# Fitting a nanobody to an acidic, loop-rich site

A surface that mixes acidic side chains, prolines and exposed backbone poses an awkward chemical problem: a binder must cover the nonpolar patches without stranding polar groups that water would otherwise satisfy. Here that surface belonged to a putative metal-sulfur cluster biosynthetic enzyme from an unclassified Rhizobium, and the binder was a nanobody. All structures and effects described were computed, and none was confirmed by experiment.

Target sequence: MCGPSLTRDAVLDALREIEDPEVATSIVDLGLIYDISISEDGFVIVEMTTTTRFCPASGFLTEAVKIRLEALEQVSKAQVRLVYDPPWSPDMAQLFSF

Starting nanobody: QVQLVESGGGLVQAGGSLRLSCAASGFTDSIQEMYWYRQAPGKEREWVAAIGAKSGRTRYADSVKGRFTISRDNAKNTVYLQMNSLKPEDTAVYYCNVMKRYSTGLMKPYWGQGTQVTVSA

Folding the sequences together gives this model.
Amino acid sequence: MCGPSLTRDAVLDALREIEDPEVATSIVDLGLIYDISISEDGFVIVEMTTTTRFCPASGFLTEAVKIRLEALEQVSKAQVRLVYDPPWSPDMAQLFSF
Amino acid sequence: QVQLVESGGGLVQAGGSLRLSCAASGFTDSIQEMYWYRQAPGKEREWVAAIGAKSGRTRYADSVKGRFTISRDNAKNTVYLQMNSLKPEDTAVYYCNVMKRYSTGLMKPYWGQGTQVTVSA
């Protein structure tokens, strides 16, 4: 029996470990993850944004996301798409846990 | 499942006013963020105004500050854009954007189909 199928929640849990280097807060808790797409063969596409449009850390963040997801046993390949529509705002971060 | 219904667009003379509405439905949790964007032909979509669902905090692009007012009706889950002193430069398709935060932390944007605003000289 193969293990449990890969879910959007499992992907988000893995991504929660990654912190934005300028804010020192999980990219998930900051509201930077806009969409996750998982195919039957384990191809994962993450649409994410950054806190600023010209963030110099964007390459670091997208590579960290790709590496983290490709370390998951059920992921065959990960692709990260940077999107800025809508642009991120501090209201997306929510300062308190929910 | 989230459905956005925009209305209120039309043709108006410069100096006139229009009120846009965006009714959000098809969700069980409160909407986190509400925005208006616009896109003129051949240009990139640009942000116009934002209102926080909890805070009620409003923000405006410089080009519309003082002329446009964003507001919401929590009982109807509807966001409004009152557009006064309209200029030909305001001609665009206006889009409602709603941000929904899921309990998992996903922050998913939803977009309406847009409503055309045309301001004649």

Numbering is sequential along each chain, with no antibody scheme applied. Initially, the binder's CDR3 lay along target residues G31 to D35 and reached R16 and M92, while its framework met target D85, P86 and P87. Each candidate was built on the working design, the best found up to that point.

## 1. Positions 33, 97 and 101

Judged against the starting design, the variant with E to R at position 33, N to S at 97 and R to F at 101 had a far looser predicted hold. No reliable pose emerged. The substitutions removed a charge clash between binder E33 in CDR1 and target D91, but also replaced CDR3 residues that touched target P86 and hydrogen-bonded to the target's M92 backbone. The cause could not be isolated.

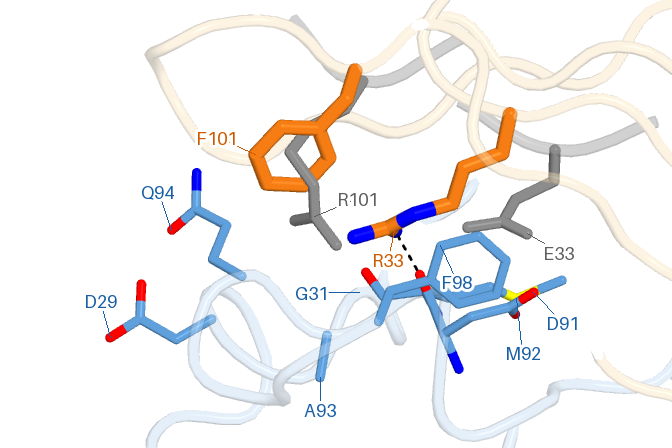
E to R at 33 and R to F at 101 near target D91, M92 and Q94, with old side chains gray, new ones orange and target residues blue. These views use one predicted model apiece and draw its polar contacts as dashes; the text follows the consensus of the predictions, so the two can differ.

## 2. Positions 33 and 57

The binder with E to I at position 33 and R to E at 57 was expected to bind about as avidly as the working design, which was retained. Isoleucine lay against target D91 and F98 without glutamate's repulsion, while position 57 in CDR2 made no stable contact either way. Removing the clash was apparently not enough in this combination.

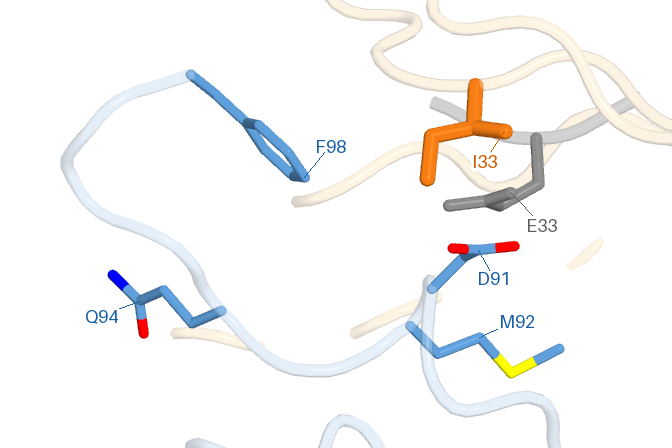
E to I at 33, with target D91, M92 and F98.

## 3. Positions 32, 33 and 54

In the presence of Q to R at position 32, E to V at 33 and K to R at 54, predicted binding appeared greatly enhanced. Where glutamine had made no stable contact, binder R32 hydrogen-bonded to the backbone of target D91, M92 and A93. Binder V33 nestled against target S89, D91 and M92, and binder Y35 gained a bond to the target's P87 backbone. Position 54 stayed unengaged.

Arginine can donate to several carbonyls at once, and valine offers an uncharged surface beside an aspartate, so both plausibly contributed. This candidate became the working design.

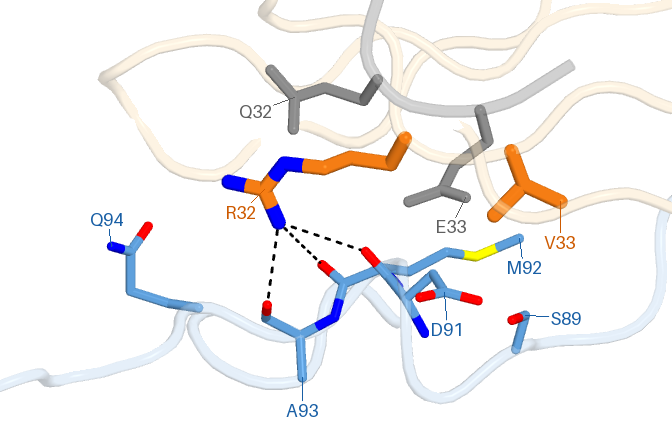
Q to R at 32 and E to V at 33, with target S89, D91, M92 and A93.

## 4. Positions 35 and 57

Against the working design, the variant with Y to D at position 35 and R to L at 57 had a looser modelled hold. The CDR1 tyrosine had covered target P86, P87 and M92 and bonded to the P87 backbone, whereas aspartate reached only P86. Leucine lost arginine's contact with target P90. A short carboxylate probably suited the proline patch poorly, and new CDR2 bonds to target D91 did not compensate.

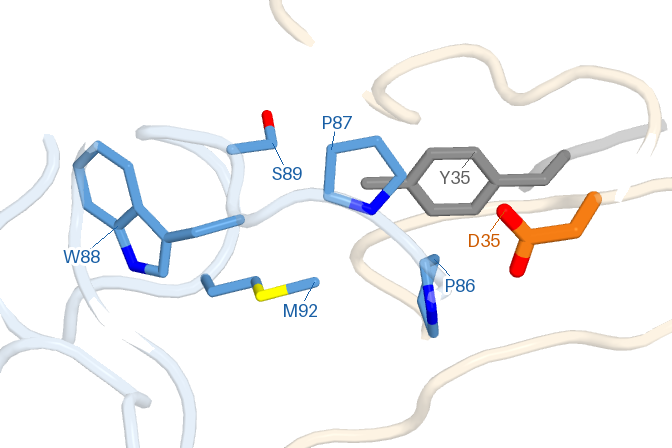
Y to D at 35, with target P86, P87 and M92.

## 5. Positions 32, 57 and 105

With R to V at position 32, R to S at 57 and G to F at 105, the binder was expected to bind less avidly. Valine still touched target D91 and M92, but its side chain could not hydrogen-bond, and serine lost target P90. The CDR3 phenylalanine spread across target L12, R16, V28, D29 and Q94, and the pose shifted. The added surface seemingly failed to repay the losses.

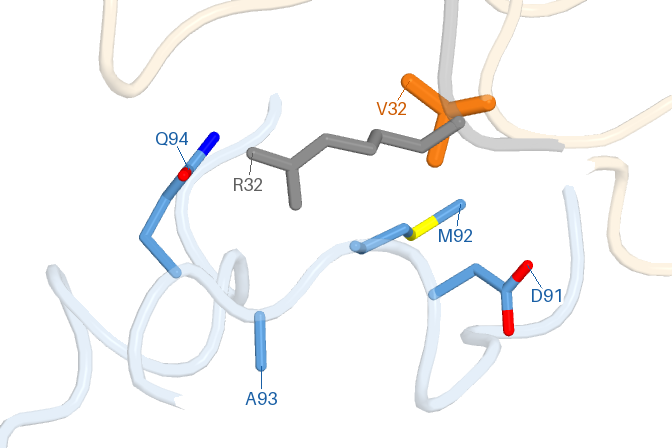
R to V at 32, with target D91, M92 and A93.

## 6. Positions 33, 35 and 97

With V to A at position 33, Y to M at 35 and N to I at 97, predicted binding appeared sharply diminished. Alanine left target S89, D91 and M92 for F96, methionine lost tyrosine's bond to target P87, and isoleucine gave up a marginal contact with target P86. In the shifted pose, binder R32 also lost its bonds to target D91 and A93, suggesting that it relied on its neighbours for placement.

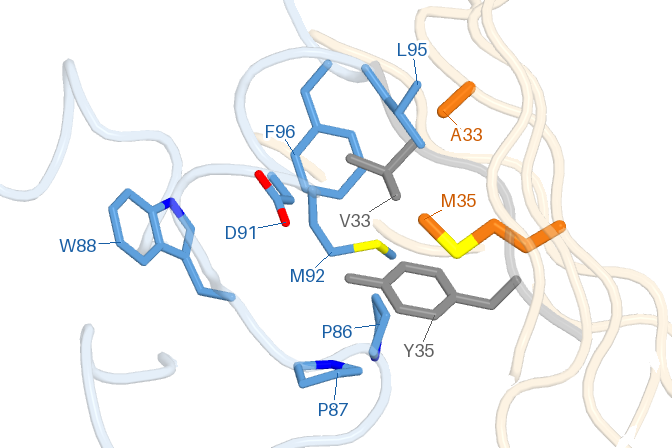
V to A at 33 and Y to M at 35, with target P86, P87, M92 and F96.

## 7. Positions 30 and 104

Judged against the working design, the variant with S to G at position 30 and T to N at 104 had a firmer predicted hold. In CDR3, asparagine kept threonine's backbone bond to target R16, added a hydrogen bond to target D9 and lay against target L12. Its longer, neutral amide plausibly suited that helix.

Position 30 in CDR1 made no stable contact, though glycine may have altered the loop's flexibility. Binder R54 now bonded to the backbone of target D91 and A93. This candidate became the working design.

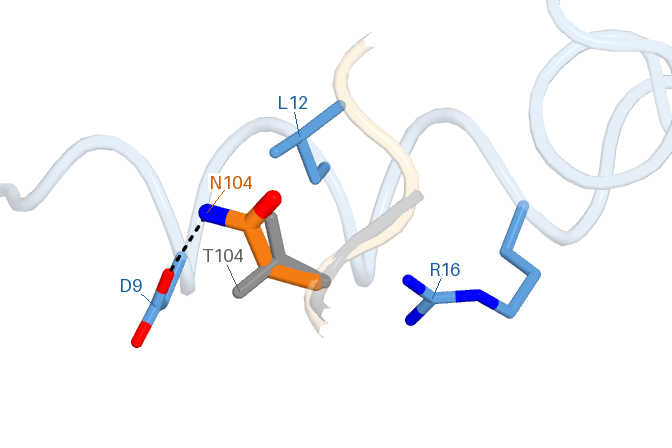
T to N at 104, with target D9, L12 and R16.

## 8. Positions 55 and 105

The binder carrying S to N at position 55 and G to L at 105 was expected to bind far less avidly. The CDR2 serine had hydrogen-bonded to target D91, and the glycine had grazed target R16 and V28. Larger side chains may have crowded either spot, but there was no dependable pose to check.

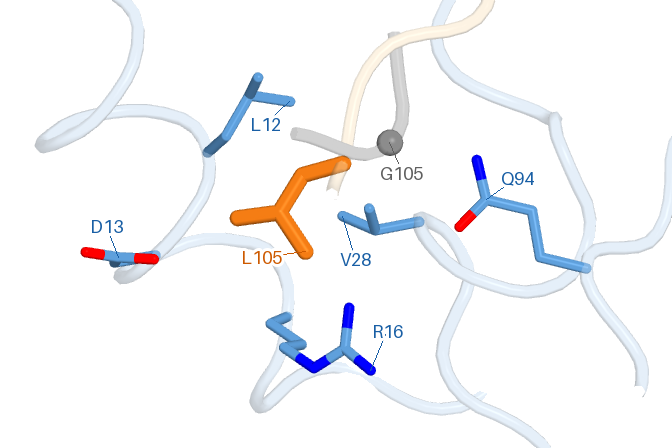
G to L at 105, with target L12, R16 and V28.

## 9. Positions 32, 54 and 109

In the presence of R to K at position 32, R to L at 54 and P to S at 109, modelled binding appeared diminished. Lysine merely rested on target M92, and both arginines' backbone bonds to the target's D91 loop disappeared. Serine lost proline's contact with target Y34. A new salt bridge from binder R57 to target D91 did not restore the balance.

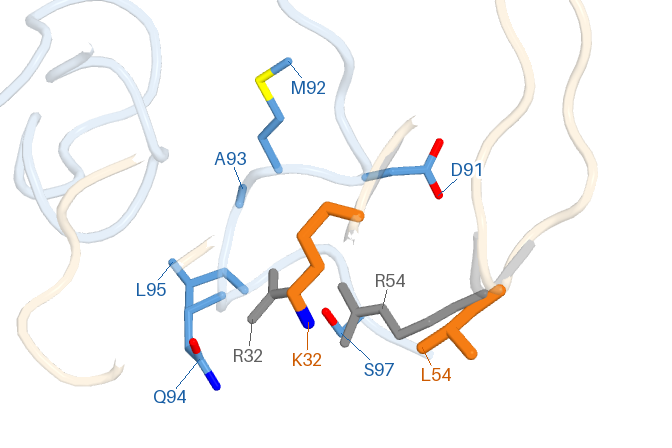
R to K at 32 and R to L at 54, with target D91, M92 and A93.

## 10. Positions 32, 54 and 104

Compared with the working design, the variant with R to E at position 32, R to L at 54 and N to D at 104 had a much looser predicted hold. The arginines' bonds were again lost, and glutamate only brushed target D91. Aspartate formed a salt bridge with target R8 but sat close to target D9, previously asparagine's partner. Adding acids beside acids probably compounded the loss of donors.

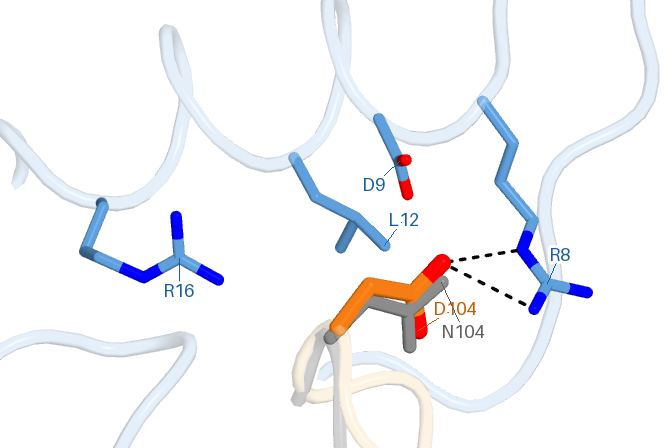
N to D at 104, with target R8, D9, L12 and R16.

## 11. Positions 32 and 104

With R to K at position 32 and N to T at 104, the binder was expected to bind less avidly. Threonine kept the bond to target R16 but lost D9 and L12. Lysine again touched only target M92, and binder R54, though unchanged, lost its backbone bonds. Positive charge alone seemed unable to replace arginine's broad donor group.

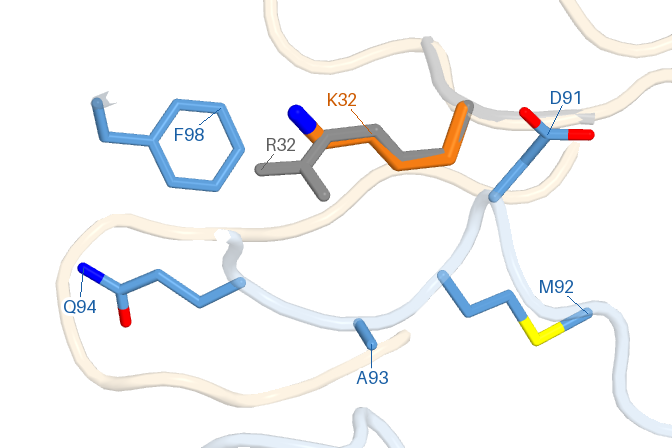
R to K at 32, with target D91, M92 and A93.

## 12. Positions 55, 97 and 107

With S to N at position 55, N to V at 97 and M to L at 107, predicted binding appeared greatly diminished. Asparagine still bonded to target D91, and leucine reproduced methionine's contacts with target G31, I33, Y34 and M92. Valine drew back from target P86, and binder R32 lost its bond to target M92. These modest changes did not explain so large a drop.

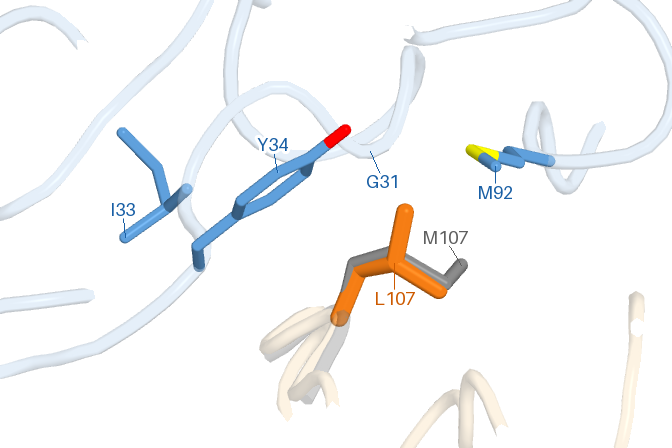
M to L at 107, with target G31, I33, Y34 and M92.

## 13. Positions 35, 104 and 106

Judged against the working design, the variant with Y to V at position 35, N to I at 104 and L to R at 106 had a far looser computed hold. Its placement was uncertain. It lacked the side chains that had bonded to target P87 and D9, and put a charge where leucine had met target I33 and D35. Any of these could have mattered.

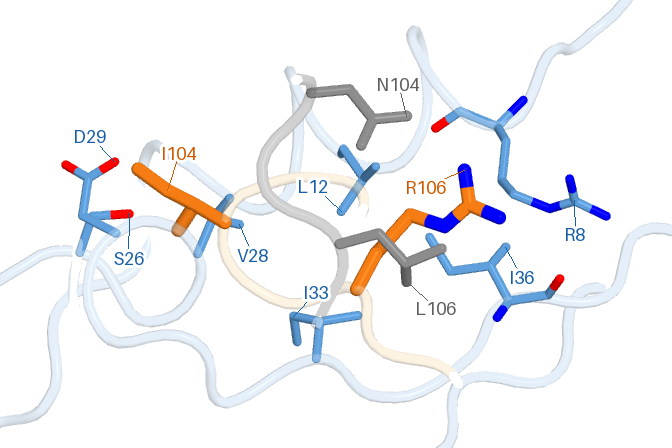
N to I at 104 and L to R at 106, laid onto the earlier pose beside target R8, L12 and I33.

## 14. Positions 32 and 55

The binder with R to K at position 32 and S to T at 55 was expected to bind much less avidly. Threonine preserved serine's hydrogen bond to target D91, but lysine once more made none, and binder R54 again let go of target D91 and A93. That recurrence suggested that arginine at 32 helped seat CDR2, although threonine's extra methyl may also have cost something.

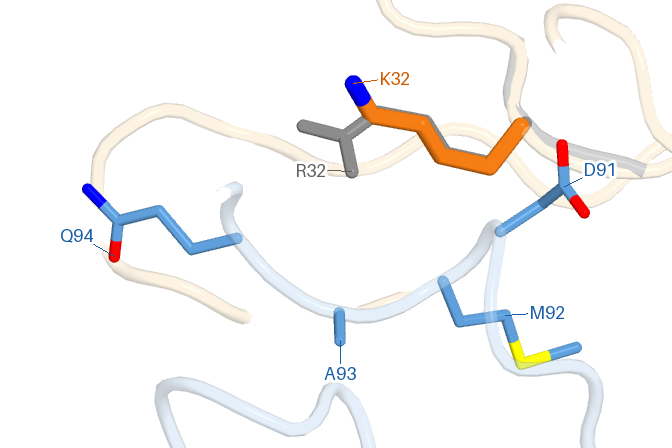
R to K at 32, with target D91, M92, A93 and Q94.

## 15. Positions 54, 97 and 101

In the presence of R to G at position 54, N to Y at 97 and R to K at 101, predicted binding appeared sharply diminished. No credible pose was found. Binder R101 had bonded to target Q94 and the backbone of V28, D29 and M92, a network lysine would struggle to span. Losing binder R54 and adding bulk beside target P86 were also possible causes.

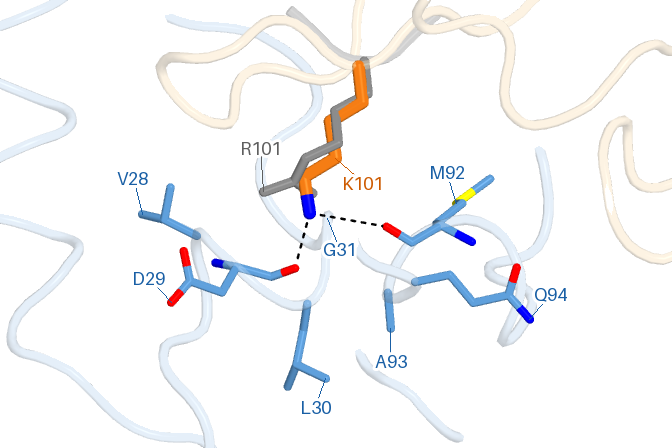
R to K at 101, with target V28, D29, M92 and Q94.

## 16. Positions 55 and 109

Against the working design, the variant with S to A at position 55 and P to D at 109 had a far looser predicted hold. Its pose was unresolved. Alanine lacked the hydroxyl that had bonded to target D91, while aspartate replaced a rigid CDR3 ring on target Y34 with a charge, perhaps unwelcome near target D85.

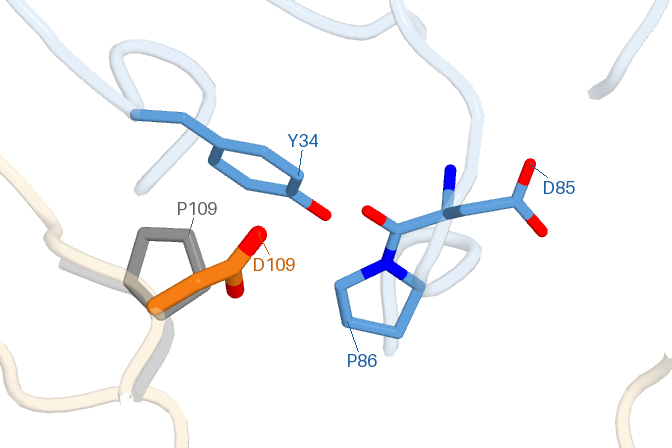
P to D at 109, laid onto the earlier pose beside target Y34, D85 and P86.

## 17. Positions 32, 107 and 108

With R to Y at position 32, M to R at 107 and K to P at 108, the binder was expected to bind far less avidly. It could not be placed reliably. Besides removing binder R32, the substitutions put a charge where methionine had met target Y34 and M92, and removed lysine's salt bridge to target D35. Proline may also have disturbed the adjacent backbone pairing with target I33.

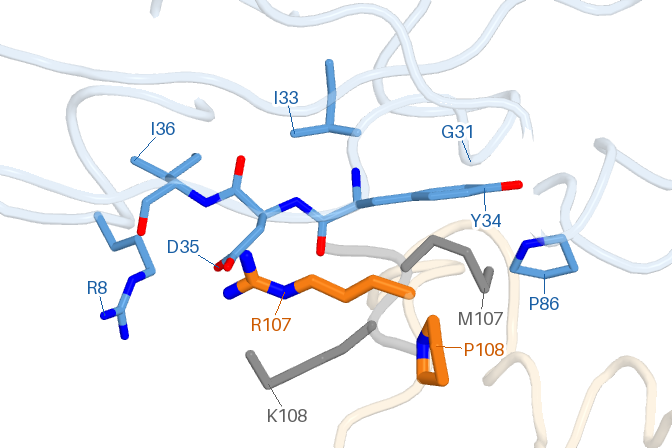
M to R at 107 and K to P at 108, laid onto the earlier pose beside target I33, Y34 and D35.

## 18. Positions 52 and 101

With G to R at position 52 and R to H at 101, modelled binding appeared greatly diminished. The new CDR2 arginine formed a salt bridge with target D91, which glycine had only grazed. Histidine kept target Q94 but lost the backbone bonds to V28, D29 and M92, and binder R32 and V33 lost packing against target M92. The salt bridge was apparently a poor exchange.

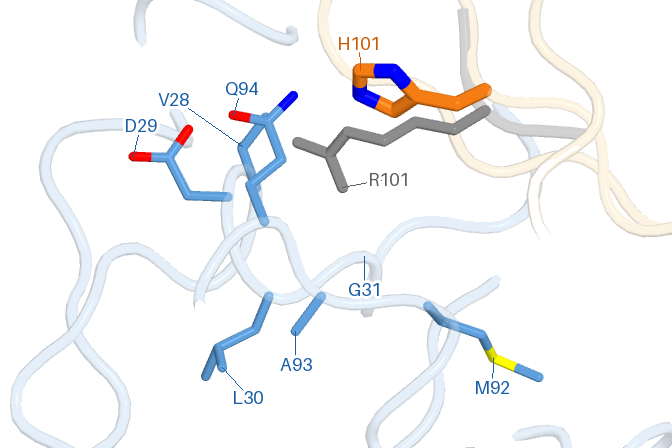
R to H at 101, with target V28, D29, M92 and Q94.

## The resulting design

Candidate 7 was the best overall, with a confidently modelled interface and far stronger predicted binding than the start. It carried S to G at position 30, Q to R at 32, E to V at 33, K to R at 54 and T to N at 104.

Final nanobody: QVQLVESGGGLVQAGGSLRLSCAASGFTDGIRVMYWYRQAPGKEREWVAAIGARSGRTRYADSVKGRFTISRDNAKNTVYLQMNSLKPEDTAVYYCNVMKRYSNGLMKPYWGQGTQVTVSA

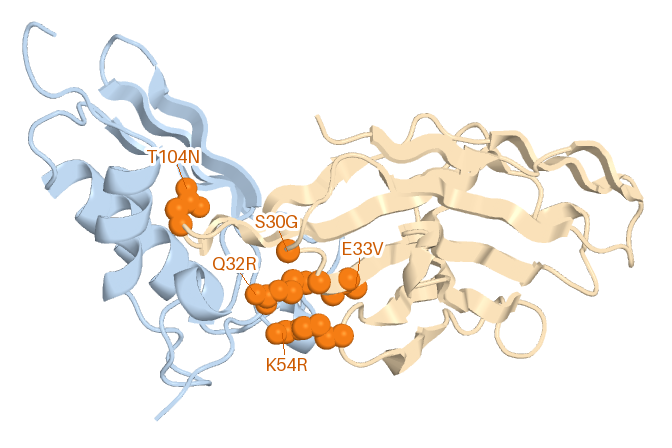
The whole final complex, with the target pale blue, the binder pale orange and side chains that differ from the start as orange spheres.

## What this target wants

Because substitutions always came in groups, single-position preferences remained inferences. The predictions chiefly favored hydrogen-bond donors aimed at exposed target backbone: arginine at binder positions 32 and 54 for the D91 to A93 loop, and at 101 for V28, D29 and M92. Beside target D91 they favored valine at binder position 33 and serine at 55, and beside target D9, a neutral asparagine at 104.

They also favored keeping binder Y35 and N97 on the target's P86 and P87 patch, along with the CDR3 stretch in which binder L106, M107 and P109 covered target I33 and Y34 and binder K108 paired with target D35.

The predictions argued against lysine as a stand-in for arginine at binder positions 32 and 101, acids near the target's aspartates, and bulk in place of binder G52 or G105. New salt bridges or extra packing did not rescue any candidate that gave up the arginines' backbone bonds.